The target is a cold-shock protein from Pedobacter.

Target sequence: MRTGTILSFNKLAGVGILKDLNNQTIRFHTENTKLLPLRGDVVSFDIGFVNRSLVATNLKVVTKSISANI

Starting nanobody, numbered sequentially rather than by an antibody scheme: EVQLVESGGGLVQPGGSLRLSCAASGRISDDLLEAWFRQAPGQEREFVAGIVVFIGRTLYADSVRGRFTNSRDNSKNTLYLQMNSLRAEDTAVYYCAAANPFGNINVDKAESYKYWGQGTLVTVSS

The two are predicted to dock like this:
């Protein structure tokens, strides 16, 4: 299990990019349209492959990106 | 530098079927969202169907879900749109388009797409 930060997520396409702890970008996809990761969310994930391309799988939000009260 | 060429348009009666093809060439990668848009006279281009190439996920506008099937032959880099149960409101110029879905784009908006074909006319009429 690994940790990364969401850089982008396209809800309609069900794909996005996260950044791991080494600043490497990893593509991800989700089969569950209820999972709505937002830019800045910290997620846990596993490494998988689609057509020999490295992808992040089993995404779970660990820390939501939220605005602080002023 | 992706080139897209549509074919398969024509005249068909209501309730009929038609299959469109979009041949892709140039710098093809699995990083693309490939999509069909259509434009009726006096309307903006509207999203019809798409495929996220690296995972094979298909997307459909609600107006065509259950009637149209989007598919791809990866060995030929060719996108297909099988259109069944055609209606007069399906009459339009159909465009093949491509974009990168991994950025922050609206997949149902034509301005998000970088590459476009020239279009093929589909007419559904008695």
């Amino acid at each position: 299990m690994r940790t990364g930060t969401i850089l982008s997520f396209n809800k309609l396409a069900g794909v996005g990019i996260l950044k791991d702890l080494n600043n490497q970008t990893i593509r991800f996809h989700t089969e569950n349209t209820k999972l709505l990761p937002l830019r800045g969310d910290v997620v846990s994930f596993d490494i998988g492959f689609v057509n020999r391309s490295l992808v992040a799988t089993n995404l779970k939000v660990v820390t939501k990106s939220i605005s602080a009260n002023i | 530098e992706v080139q897209l060429v549509e074919s398969g348009g024509g005249l068909v009666q209501p309730g009929g079927s038609l299959r469109l093809s979009c041949a892709a060439s140039g710098r093809i990668s699995d990083d693309l969202l490939e999509a069909w848009f259509r434009q009726a006279p006096g309307q903006e281009r509207e999203f019809v169907a798409g495929i996220v190439v690296f995972i094979g996920r298909t997307l459909y506008a609600d107006s065509v879900r259950g009637r149209f099937t989007n598919s791809r032959d990866n060995s030929k880099n060719t996108l297909y749109l099988q259109m069944n149960s055609l209606r007069a409101e399906d009459t339009a110029v159909y465009y093949c388009a491509a974009a990168n879905p991994f950025g922050n784009i609206n997949v149902d908006k034509a301005e998000s797409y970088k590459y476009w074909g020239q279009g093929t006319l589909v007419t559904v009429s008695s």

All structures and outcomes here come from computation, and none has been measured in the lab.

## R57L

We begin in the nanobody's CDR2 with R57L. The arginine forms a salt bridge with target E31 and hydrogen-bonds to the target backbone at A13, G14 and T30. The variant scores below the starting design, which remains our baseline. It cannot be placed reliably on the target, plausibly because leucine offers neither a charge nor a side-chain hydrogen-bond donor.

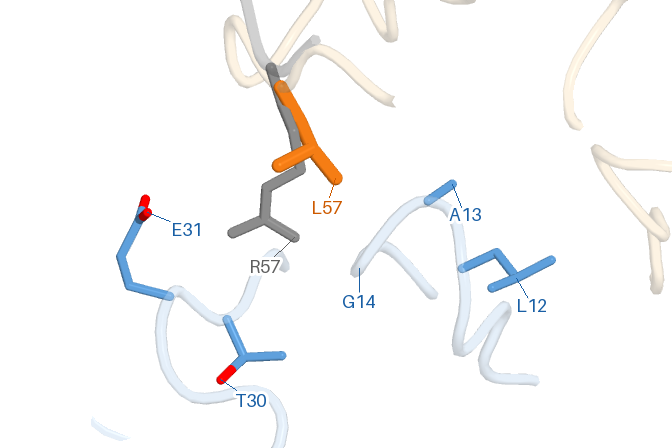
R57L laid onto the baseline pose, with the old side chain gray, the new one orange, and target L12, A13, G14, T30 and E31 blue. Each close-up shows one of several predicted models, with close polar atoms joined by dashes; the text follows the consensus of the predictions, so the two can differ.

## F54M

F54M replaces a CDR2 ring that rests against target V15, R27, V50 and V55. The modelled interface holds about level, so the baseline stays. The pose shifts: M54 meets target R52, while binder V52, D62 and N104 reach target L54, M1 and V50, respectively. These contacts may offset the ones the ring made.

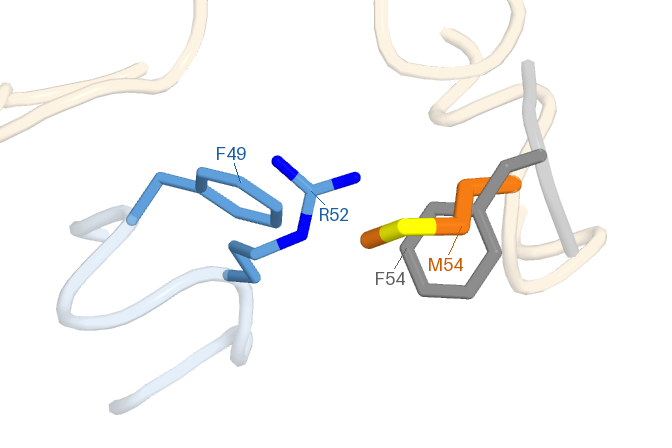
F54M beside target F49 and R52, with the old binder laid onto the new pose.

## D31I/R57P

D31I/R57P changes binder D31, which pairs with target R27 from CDR1, together with R57, the partner of target E31. The modelled interface deteriorates, and no dependable pose emerges. Losing charge pairs is a likely cause, and proline may strain CDR2, but we cannot apportion the effect between the substitutions.

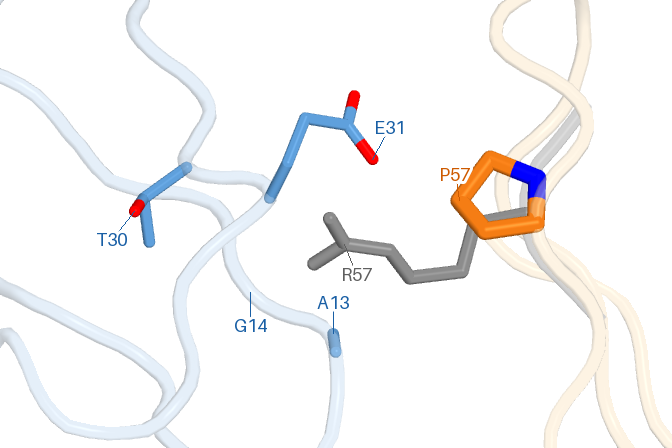
R57P laid onto the baseline pose near target A13, G14, T30 and E31.

## D30S/R57W

Binder D30 also forms a salt bridge with target R27. D30S/R57W makes it a serine and puts tryptophan in place of the arginine facing target E31. This pair scores below the baseline, and its placement is uncertain. Lost charges or the bulky indole could be responsible, though neither substitution is tested alone.

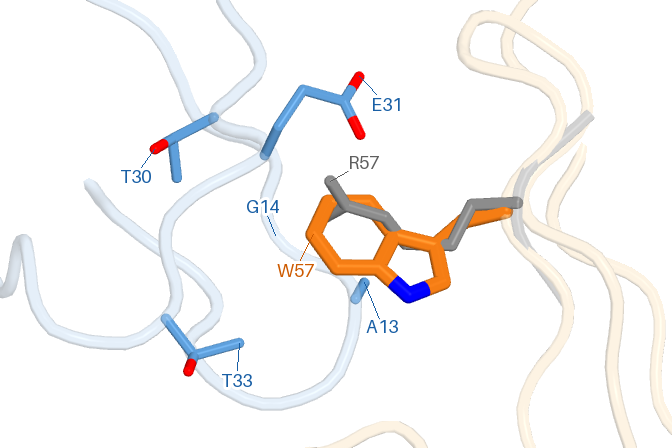
R57W laid onto the baseline pose near target A13, G14, T30, E31 and T33.

## R57H

R57H puts a polar ring where arginine reaches target E31 and the nearby backbone. The modelled interface deteriorates, leaving no trustworthy pose to inspect. Histidine is shorter and mostly uncharged at neutral pH, which suggests that polarity alone is not enough here.

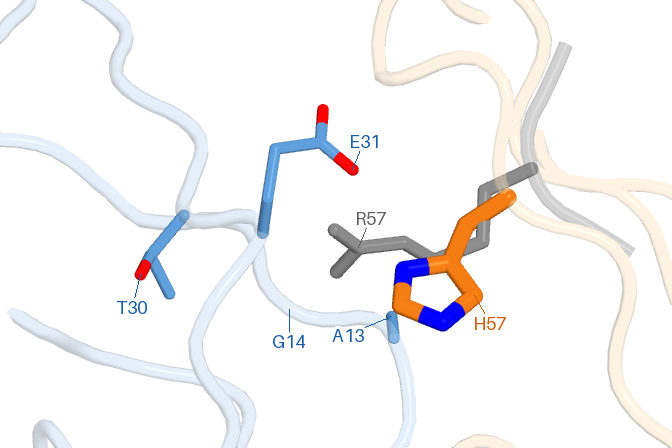
R57H laid onto the baseline pose near target A13, G14, T30 and E31.

## G103T

Over in CDR3, G103T replaces a glycine that only grazes target S8 and N10. The variant scores above the baseline and takes its place. Threonine touches those residues just as lightly, but the pose shifts, bringing binder V52 and I55 against target V15 and binder R57 against target A13. Threonine allows fewer backbone conformations than glycine, so it may help indirectly by shaping the loop.

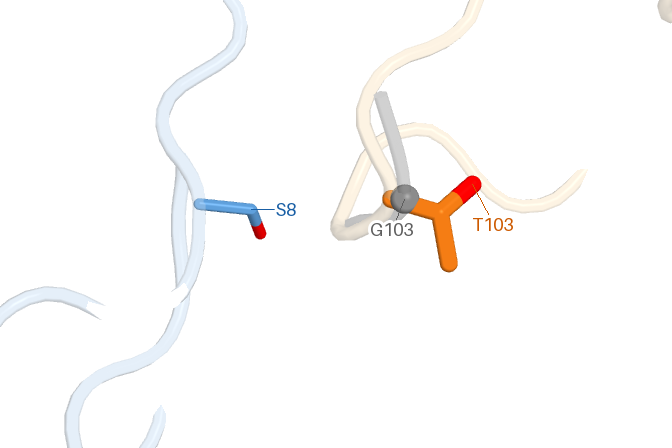
G103T beside target S8.

## P101I/T103G

P101I/T103G replaces the CDR3 proline lying against target V15 and restores glycine near target S8 and N10. The result is roughly a tie, and we keep the baseline. I101 contacts target N10, A13 and V15, while G103 has no lasting contact. Elsewhere, binder R57 gains hydrogen bonds to the target backbone and binder D30 loses its salt bridge. The broader packing of isoleucine may make up for giving back the threonine.

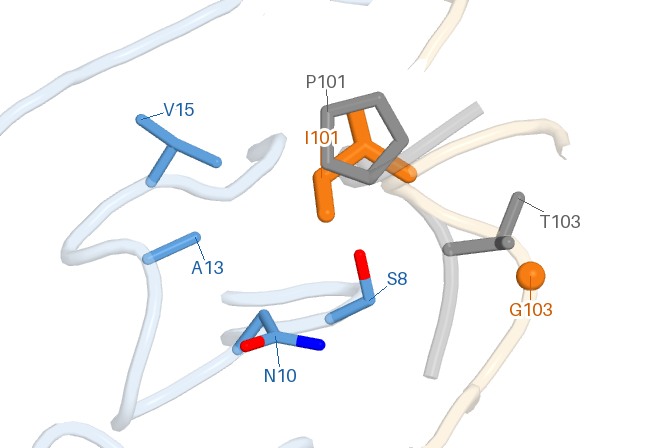
P101I/T103G with target S8, N10, A13 and V15.

## V52L

V52L lengthens a CDR2 side chain that sits against target A13 and V15. This variant scores below the baseline. Leucine keeps A13 but loses V15, and its neighbours rearrange, with binder I55 also leaving V15. The space here seems to suit the more compact valine.

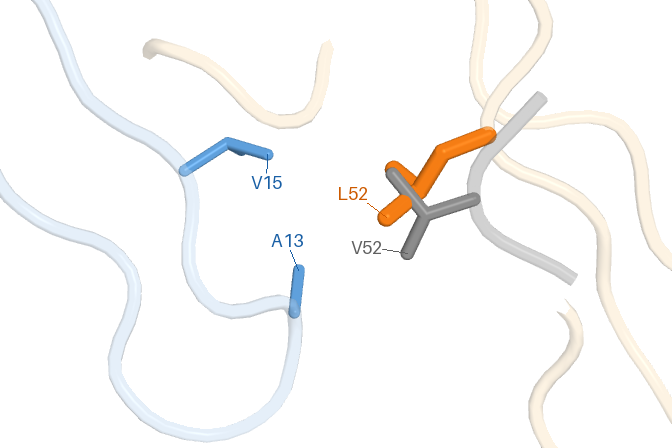
V52L with target A13 and V15.

## L59F

Binder L59, in CDR2, leans on target L12, and L59F makes it aromatic. With this substitution the modelled interface deteriorates. The ring only brushes target L12 and A13, while binder V52 and I55 both lose target V15. A larger, stiffer side chain probably fits poorly and disturbs the packing along the loop.

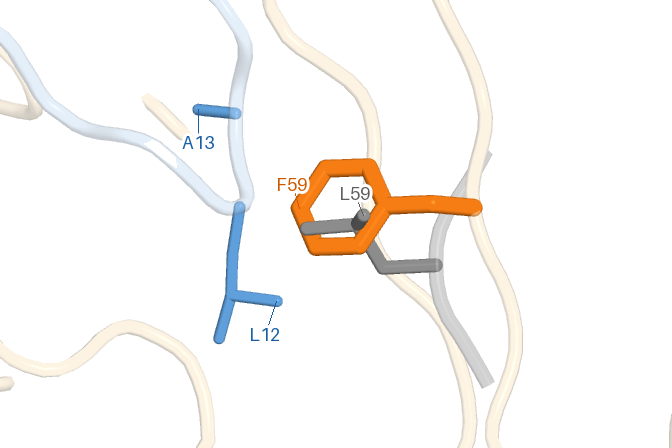
L59F with target L12 and A13.

## F54Y

F54Y adds a hydroxyl to the binder ring that now contacts target R27, V50 and V55. It scores below the baseline. Tyrosine does hydrogen-bond to target H29 and the backbone of target F28, and it lies against V15, R27 and V50. But binder V52 and I55 come away from target V15, so the new bonds may not repay the lost packing and the cost of taking a hydroxyl out of water.

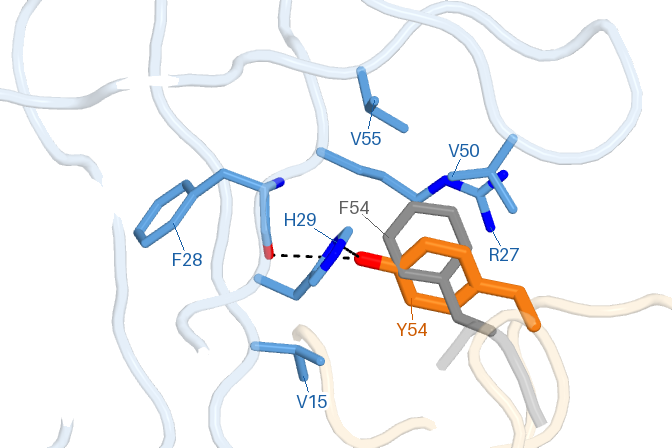
F54Y with target V15, R27, F28, H29, V50 and V55.

## R57K/D108K

R57K/D108K spans CDR2 and CDR3. In the current baseline, R57 hydrogen-bonds to the backbone of target L12 and touches target A13, while D108 has no consistent partner. The modelled interface improves, and both substitutions carry forward.

K57 keeps the backbone bond and lies along target E31, forming a salt bridge. K108 settles against target L12, which binder L59 releases. Lysine combines a charged tip with a hydrocarbon stem, and both features may help, but we cannot credit either substitution separately.

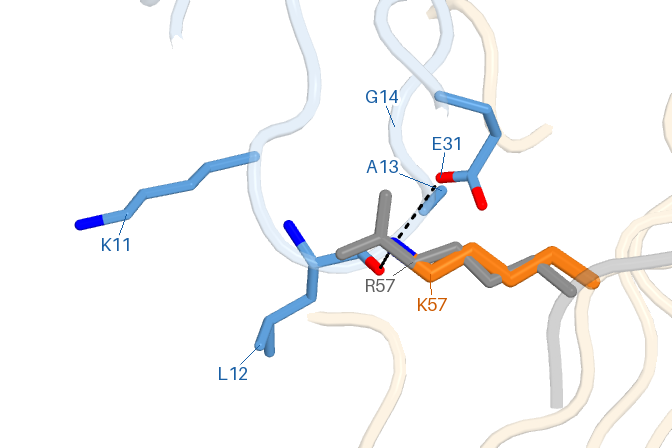
R57K with target K11, L12, A13, G14 and E31.

## D30N

D30N keeps the shape of the binder aspartate paired with target R27 but makes it neutral. The variant scores below the baseline. Asparagine merely skims target V50 and N51, and binder K57 loses its packing against target E31. Since the size hardly changes, the negative charge is probably what matters.

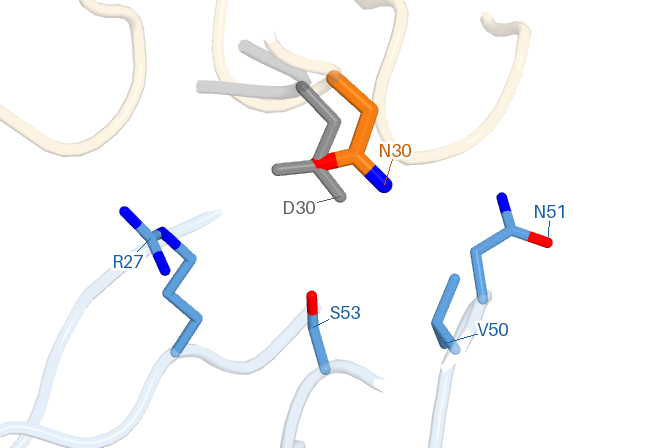
D30N with target R27, V50, N51 and S53.

## F54L

F54L exchanges the binder ring against target R27, V50 and V55 for a smaller, branched side chain. The modelled interface improves, giving us a new baseline. Leucine retains R27 and V50 without V55, and binder L59 regains target L12. An aromatic ring appears unnecessary, and a compact hydrophobic group may let CDR2 seat better than a ring or the more flexible methionine does.

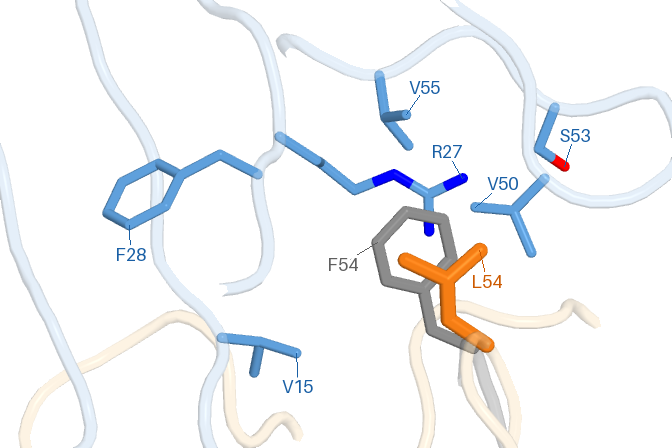
F54L with target V15, R27, F28, V50, S53 and V55.

## D30I

D30I puts a hydrophobic residue where the binder's aspartate now both pairs with target R27 and hydrogen-bonds to target S53. This one scores below the baseline. Isoleucine makes only glancing contact with S53. Binder D31 takes over the salt bridge, while binder L54 loses its packing on R27, so a neighbouring acid is apparently an incomplete replacement.

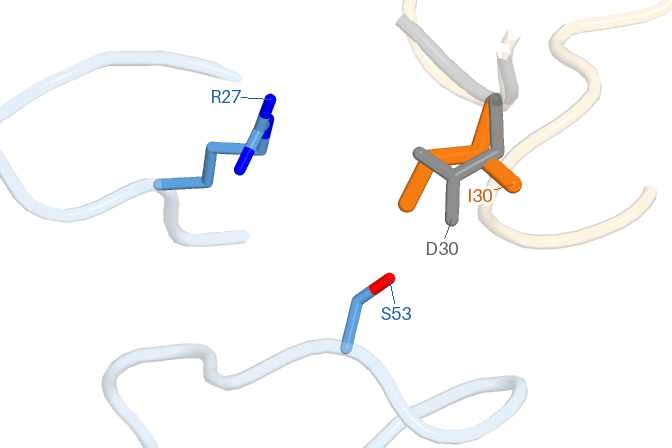
D30I with target R27 and S53.

## K57S

K57S swaps in serine for the binder lysine that links target E31 and the backbone of target L12. The modelled interface deteriorates sharply, and no reliable pose is found. Serine is neutral and probably too short to reach those partners. As with leucine and histidine, the result points to a need for a long, positive side chain.

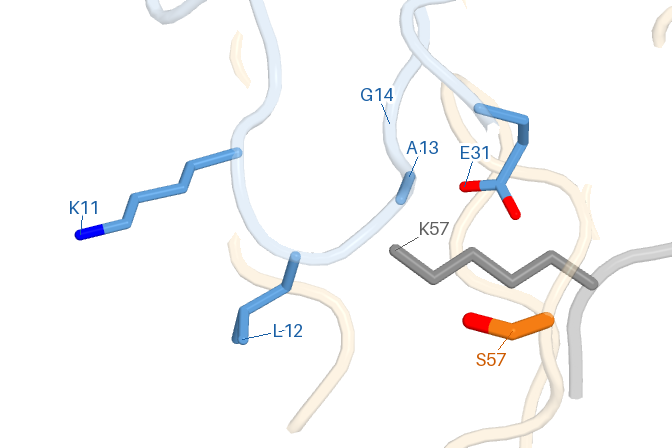
K57S laid onto the baseline pose near target K11, L12, A13, G14 and E31.

## I55P

I55P changes the CDR2 isoleucine nestled against target V15, H29 and E31. The variant scores far below the baseline and has no convincing placement. Proline offers less reach, restricts the backbone and lacks an amide hydrogen, so lost packing and a distorted loop are both plausible causes.

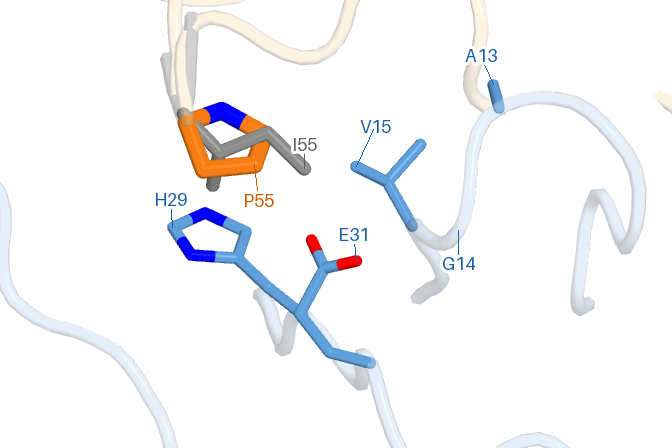
I55P with target A13, G14, V15, H29 and E31.

## L54D

L54D places an acid where the binder's leucine contacts target R27 and V50. Here the modelled interface deteriorates severely, and the pose is too uncertain to assign contacts. Although R27 is positive, this position seems to need nonpolar packing against the arginine's stem and V50, where burying a carboxylate would be costly.

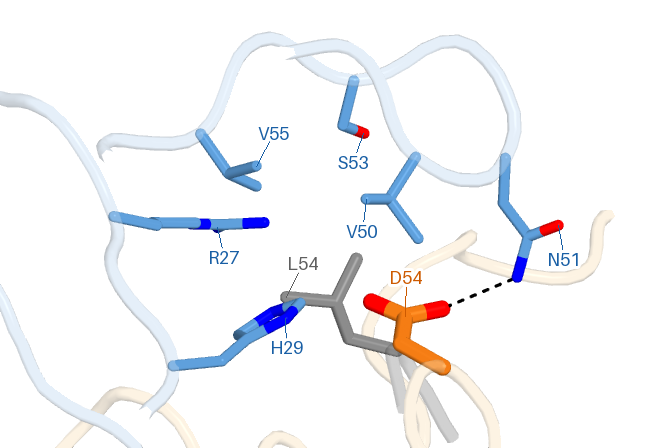
L54D with target R27, H29, V50, N51, S53 and V55.

## The resulting design

The best design carries F54L/R57K/G103T/D108K. It scores far above the start, and its interface is predicted with confidence.

Final sequence: EVQLVESGGGLVQPGGSLRLSCAASGRISDDLLEAWFRQAPGQEREFVAGIVVLIGKTLYADSVRGRFTNSRDNSKNTLYLQMNSLRAEDTAVYYCAAANPFTNINVKKAESYKYWGQGTLVTVSS

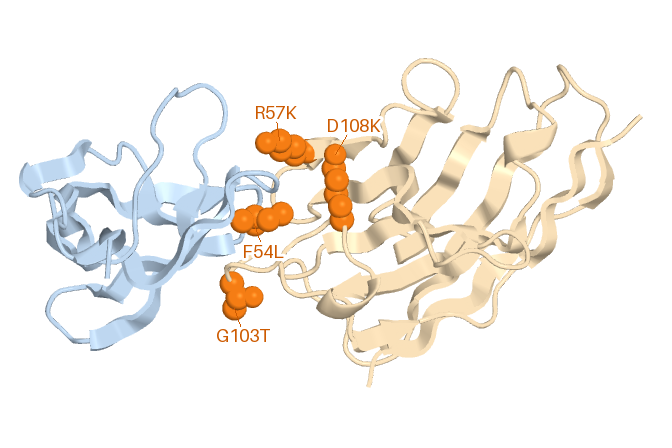
The whole final complex, with the target pale blue, the binder pale orange and the side chains that differ from the start as orange spheres.

So what does this target want from a binder? The predictions favor hydrophobic packing around target V15, flanked by complementary charges: an aspartate at binder position 30 for target R27, and a long, positive side chain at binder position 57 for target E31. Between them, CDR2 does best with aliphatic residues. Binder V52 and I55 cover target V15, and binder L54 lies against target R27 and V50. Target L12 offers another nonpolar patch, met by binder L59, V107 and K108, although K108 is never tested alone.

In CDR3, binder F102 covers target V15, G16, I17 and R27 and makes a backbone hydrogen bond to target S8, while binder P101, T103 and I105 make backbone hydrogen bonds to target N10. Threonine is favored over glycine at 103, whereas the roles of F102 and I105 rest on the modelled structure alone.

The predictions argue against removing the binder's charge at 30 or 57, adding bulk at 52 or 59, placing proline at 55, or using tyrosine or aspartate at 54. They favor substitutions that preserve the neighbouring packing, even over ones that add hydrogen bonds.